Researcher: The target is the serine/threonine-protein kinase RsbW from Eubacteriales: MSEVIKMQFPAKREYIKAIRLAVSGIACNIDYNIDEIEDLKACVAEACILFLCRQASDGLEITLGCDDAIRVSVRGTGNMKMCEECTDCTGFSEEISRLMIESLSDDADFHEENGVLQEVTFSKKPMVQ

The starting design is a 63-residue minibinder: SEERRRERKIKRIIKLIKLLEAQLEELAKIPVSGPFGDIIEMREESLKRLKKLLEKKLKEMRQ

Co-folded model of the target and the binder:
Amino acid sequence: MSEVIKMQFPAKREYIKAIRLAVSGIACNIDYNIDEIEDLKACVAEACILFLCRQASDGLEITLGCDDAIRVSVRGTGNMKMCEECTDCTGFSEEISRLMIESLSDDADFHEENGVLQEVTFSKKPMVQ
Amino acid sequence: SEERRRERKIKRIIKLIKLLEAQLEELAKIPVSGPFGDIIEMREESLKRLKKLLEKKLKEMRQ
């Protein structure tokens, strides 16, 4: 039976560092190497950026499904609307965030409804022995 | 043919590396002393790591 950890944060860039640390701390309980943990941290940060720059969400819900691998879900919560003049989105493109998540994880899914991003999910398998 | 498929993959990886280099150049123009400094540094580190991964894959595919 896998374990599920849910975390709720305000949708603010100041919390991305804390989210990365939480993922790193939980991933240490699984047989990932250092590079794999860094890849997970990068993916979750980029997923959060997608909700901060594309949509002005009130909050972020991070869900970790943990067994012999970690599956991460990032959802925007609360009042969500498209960010037309986001000053916090300096030089960040959605294309690059998607590219990084797809390249650094094994499975990535971007769930949209009517062009509005609802959830980003990704996983990474530890090196097989 | 398998050689043409491999050549297409190589060309795609080269294009991705160039895209990452362009993004790194754009991020270098943004002051790290501003409110986005932490996020810029985190993204730069991640982009450099991805670029190294792609360069390693490219070297392996050419050998």

Where does it sit?

Modeller: Its second helix lies across target helices bearing basic R13, K17 and R20, acidic D35, D39 and E46, and hydrophobic I96, L99, M100 and L104. Its first helix reaches that hydrophobic patch and the target's T90–S93 loop. All structures and binding changes here are computer predictions, not laboratory measurements.

Researcher: The first round is binder mutation Q23W. Q23 hydrogen-bonds to the backbone of target G91. Is it worth ordering?

Modeller: Predicted binding is about the same. Tryptophan rests against target E95, I96 and L99, perhaps offsetting the lost hydrogen bond. The starting design remains the incumbent, our best so far.

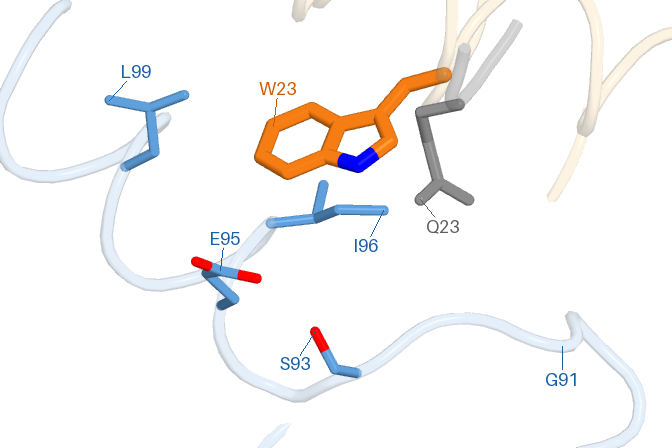
Q23W near target G91, E95, I96 and L99, with the old side chain gray, the new one orange and target residues blue. Dashes in these pictures mark polar contacts in a single prediction; a bond that most other predictions lack is treated as absent in the text.

Researcher: Tell me about I39M, L47S and L53Y. The old residues meet target R13, M100 and, faintly, L104, respectively.

Modeller: Computed binding looks about equal, so none is kept. Methionine adds target I49 and F92, while serine only grazes M100 and tyrosine finds no stable partner. Gains and losses may cancel.

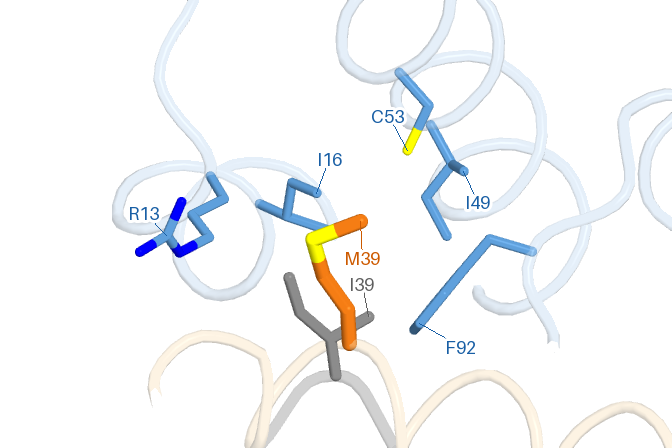
I39M with target R13, I49 and F92.

Researcher: What does S46D do to affinity? This serine in the second helix just brushes target A42 and M100.

Modeller: Predicted affinity rises, making this the incumbent. Aspartate sits against target A42 and forms a salt bridge with R20, which probably outweighs repulsion from nearby target E46.

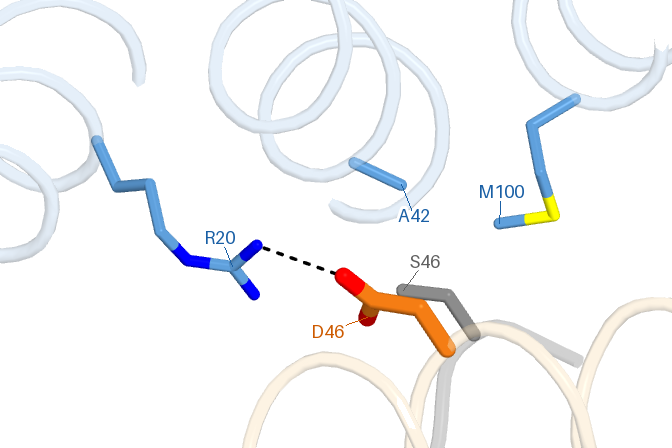
S46D with target R20, A42 and M100.

Researcher: Should I order M42Q? The methionine lies against target I16, R20 and A45.

Modeller: Binding is predicted to drop, so methionine stays. Glutamine retains only target R20, suggesting that the lost hydrophobic contact matters in this design.

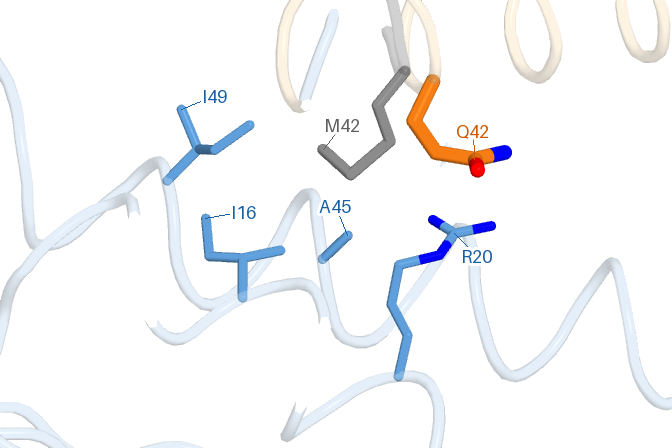
M42Q with target I16, R20 and A45.

Researcher: Better or worse with D38E, D46Q and L47G? Binder D38 skims target K17, D46 pairs with R20, and L47 covers M100.

Modeller: Far worse in the prediction, and all are discarded. Glutamate reaches target K17, but glutamine loses the R20 salt bridge and glycine hardly meets M100. Glycine also tends to destabilize helices. Either loss could contribute.

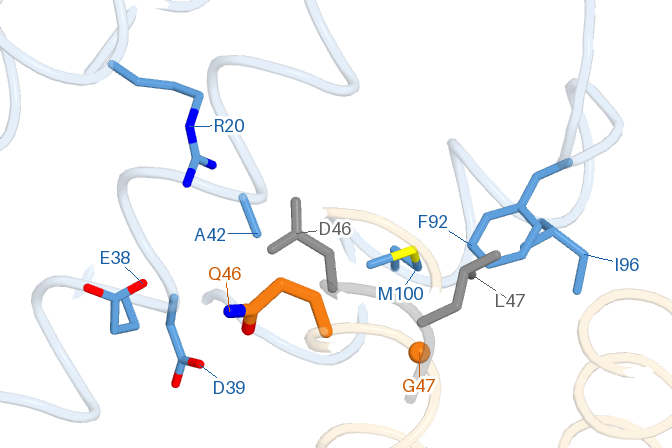
D46Q and L47G with target R20, A42 and M100.

Researcher: Describe the effect of F36D, I39F and L53K. F36 contacts target R13 and D88, I39 contacts R13 and F92, and L53 grazes D39 and L104.

Modeller: Predicted affinity rises, and all are carried forward. Aspartate pairs with target R13, phenylalanine fits against R13, I16 and I49, and lysine bridges to D35 and D39 while lying along L104. Matched charges and fuller packing plausibly help, though their shares are unknown.

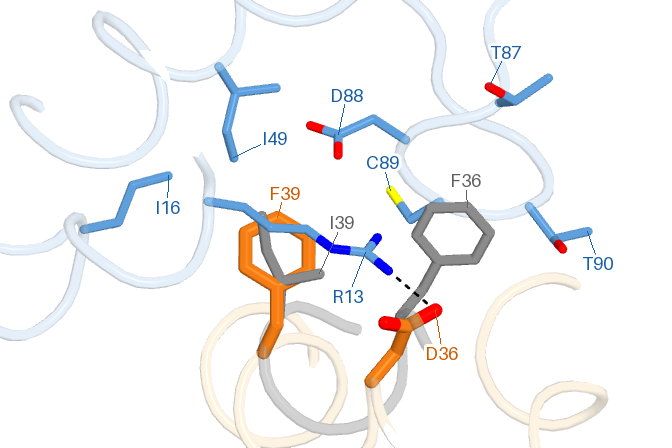
I39F and F36D with target R13, I16, I49 and D88.

Researcher: Would you order L47M, R49H and K53Y together? L47 sits on target M100, while binder R49 and K53 both form salt bridges with target D35 and D39.

Modeller: Modelled binding drops sharply, so the incumbent stands. Methionine keeps target M100, histidine hydrogen-bonds to D39 and touches L104, and tyrosine only brushes S103 and L104. Removing the positive charges facing the acidic patch is the likeliest cause.

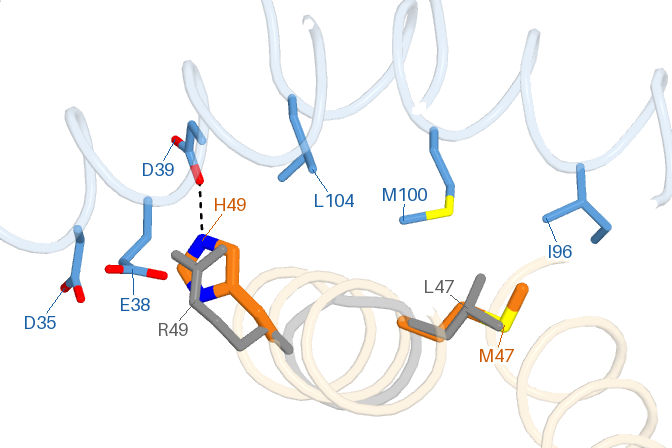
R49H and L47M with target D35, D39, M100 and L104.

Researcher: Tell me how L16E with D38E compares. L16, in the first helix, touches target L99, and D38 pairs with target K17.

Modeller: Better, by the prediction, and both join the incumbent. The glutamates keep those same interactions, and binder L19 picks up target E95. The contacts don't clearly explain the gain.

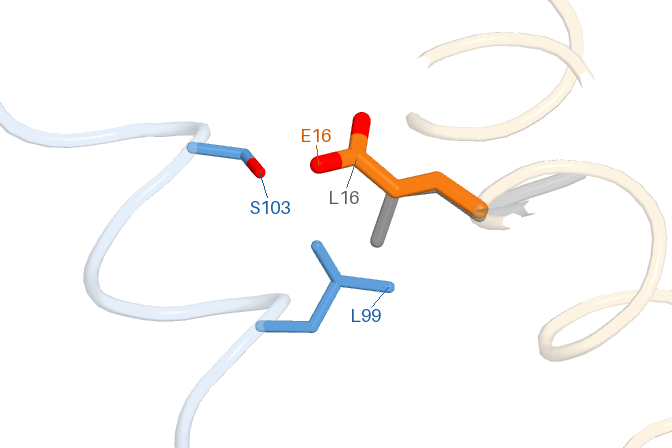
L16E with target L99 and S103.

Researcher: How does affinity respond to Q23E with L27E? Q23 bonds to target G91's backbone and touches I96, while L27 has no lasting contact.

Modeller: Predicted affinity holds steady, so neither is adopted. E23 bonds to the backbone of target S93 instead, and E27 meets F92, but binder I30 loses target T90. It looks like an even exchange.

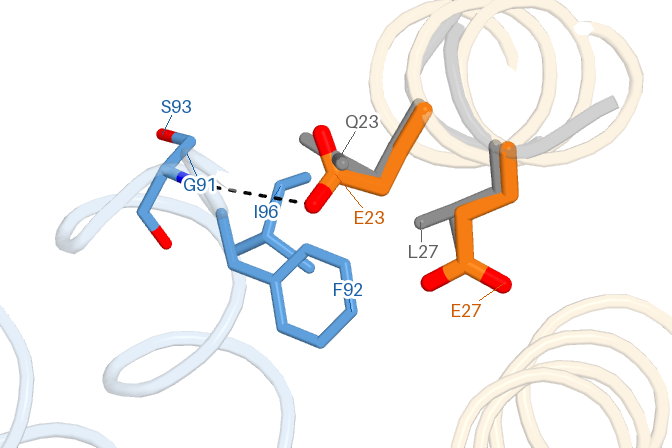
Q23E and L27E with target G91, F92, S93 and I96.

Researcher: Is R43F with R49I one to order? Binder R43 pairs with target E46 and touches I49, and R49 engages target D35, E38 and D39.

Modeller: Predicted binding falls a long way, and the arginines stay. Phenylalanine lies against target E46 and isoleucine scarcely reaches D39. Their salt bridges are gone, probably leaving target carboxylates poorly compensated.

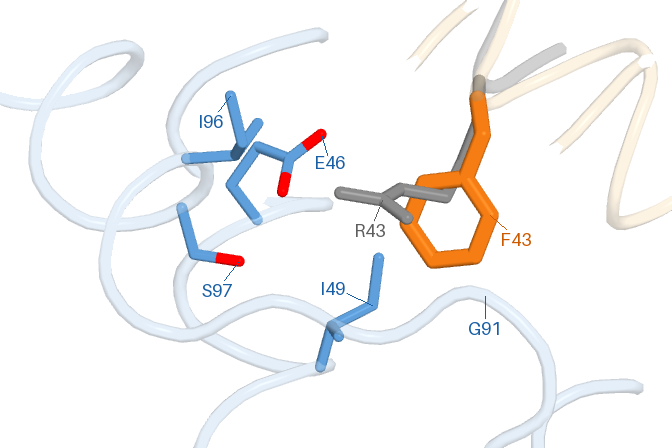
R43F with target E46 and I49.

Researcher: Better or worse with L19Y, L47E and K53N? L19 touches target E95, L47 touches M100, and K53 engages D35, D39 and L104.

Modeller: Much worse, as modelled, so none survives. Tyrosine bonds to target S93, glutamate trades M100 for I96, and asparagine keeps only L104. Losing the lysine's salt bridges and placing a charge against hydrophobic surface could both hurt.

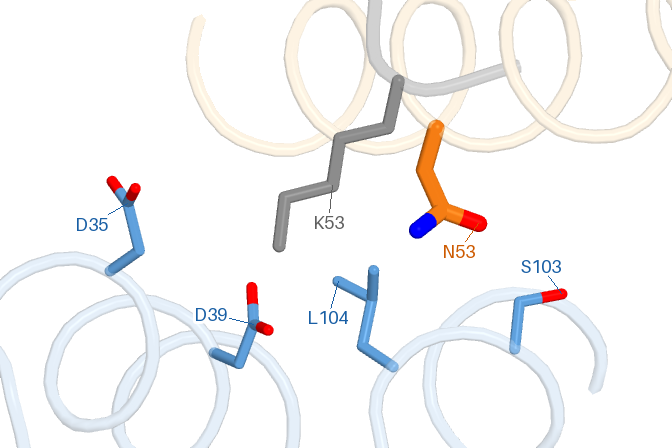
K53N with target D35, D39 and L104.

Researcher: Describe the change from E16F with E38Y. Binder E16 touches target L99, and binder E38 pairs with target K17.

Modeller: Predicted affinity falls, and the glutamates remain. Phenylalanine spans target L99 and M100, while tyrosine touches K17 without a salt bridge. The added hydrophobic contact apparently cannot make up for what is lost.

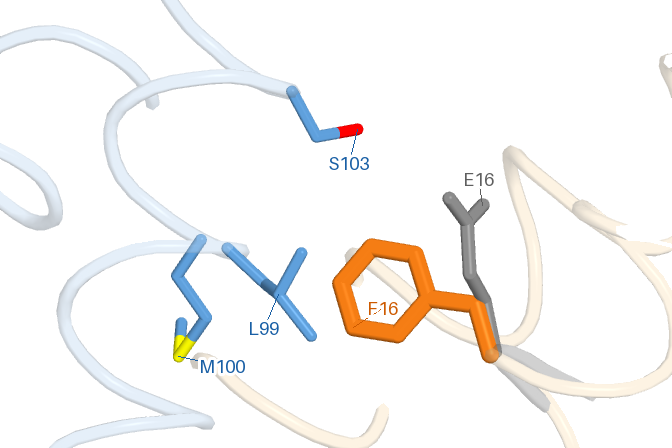
E16F with target L99 and M100.

Researcher: Should I order Q23P, E38D and L50Y together? Q23 contacts target G91 and I96, binder E38 pairs with K17, and L50 rests on M100, S103 and L104.

Modeller: Binding is expected to weaken, so the incumbent holds. Tyrosine adds a hydrogen bond to target S103, but proline loses contact, aspartate hardly reaches K17, and the binder shifts. Proline may disturb the first helix, though nothing isolates its effect.

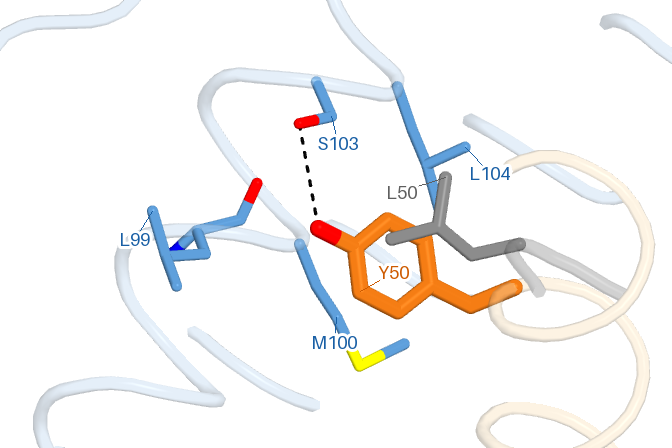
L50Y with target M100, S103 and L104.

Researcher: Tell me about Q23M with L47Q. Q23 has its G91 bond and I96 contact on the target, and L47 sits on M100.

Modeller: Computed binding is roughly unchanged, and neither is kept. Methionine retains target I96, and glutamine touches I96 and M100. New hydrogen bonds from binder D36 and R43 to the target loop may replace the lost one.

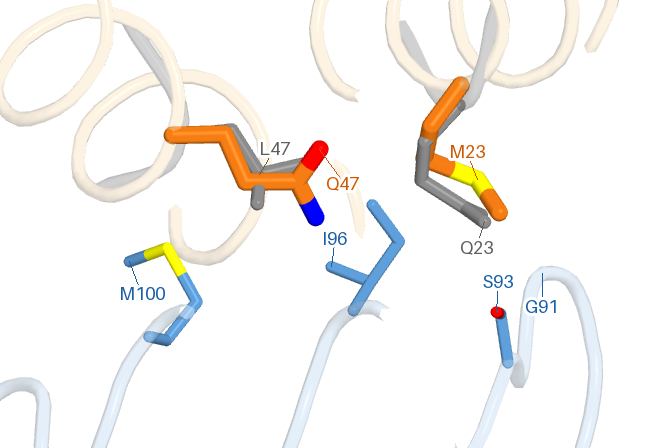
Q23M and L47Q with target G91, I96 and M100.

Researcher: What happens with L19V, I30L and L50D? L19 meets target E95, I30 in the binder's loop meets T90, and L50 meets M100, S103 and L104.

Modeller: Predicted affinity declines, so these are dropped. Valine moves to target I96 and L99, leucine keeps T90, and aspartate bonds to S103. A carboxylate against target M100 and L104 is a plausible liability.

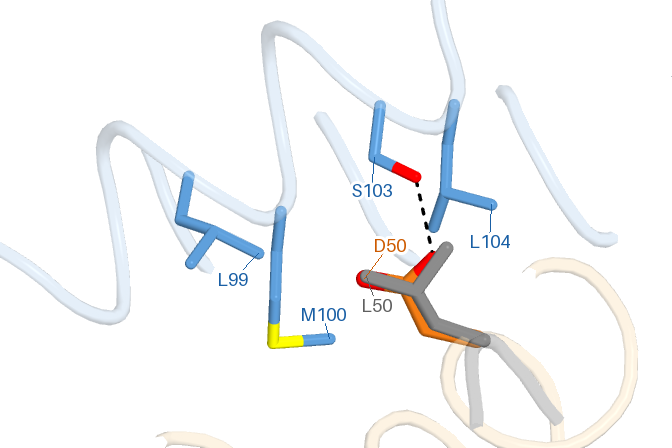
L50D with target M100, S103 and L104.

Researcher: Would you order I13V, Q23E and M42Q together? I13 has no consistent target contact, Q23 contacts target G91 and I96, and M42 contacts I16 and R20.

Modeller: Predicted binding improves, giving a new incumbent. Valine stays clear of the target and Q42 keeps only R20. E23 hydrogen-bonds to the backbone of target F92 and S93 and to the S93 side chain, while binder L27 settles against G91 and F92. That grip on the loop may explain the gain, but M42Q alone was unfavorable and Q23E with L27E was neutral, so context seems to matter.

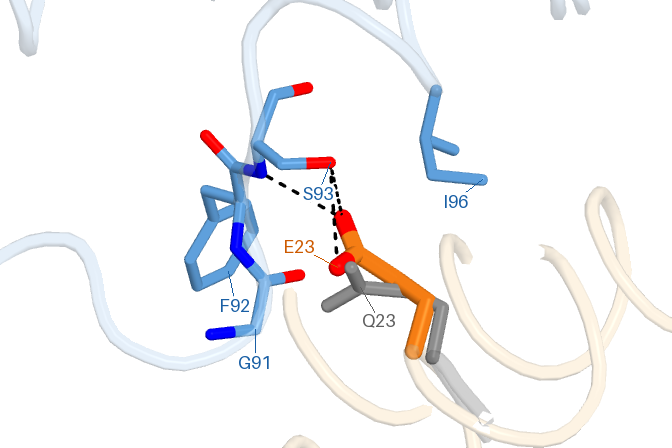
Q23E with target G91, F92, S93 and I96.

Researcher: Which design is best overall?

Modeller: That one, with a confidently modelled interface and far better predicted binding than the start: SEERRRERKIKRVIKEIKLLEAELEELAKIPVSGPDGEFIEQREEDLKRLKKKLEKKLKEMRQ

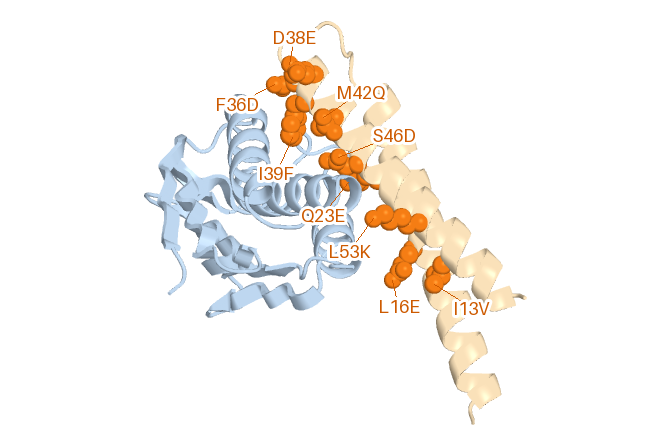
The whole final complex, target pale blue and binder pale orange, with side chains that differ from the start as orange spheres.

Researcher: So what does this target want from a binder?

Modeller: The predictions favor matched charges along the second helix: acidic binder residues at 36, 38 and 46 facing target R13, K17 and R20, and basic ones at 43 for target E46 and at 49 and 53 for target D35 and D39. Only S46D shows a gain in isolation.

They also favor binder F39 against target I16 and I49, L50 against M100 and L104, and E23 with L27 at the target loop. Binder position 47 seems to tolerate serine or glutamine, although combinations with glycine or glutamate there fare badly.

Avoid removing the basic residues, since every round that does so is predicted to bind far worse. Be wary, too, of proline or glycine within the helices, aspartate at binder position 50, and trading a salt bridge for bulk.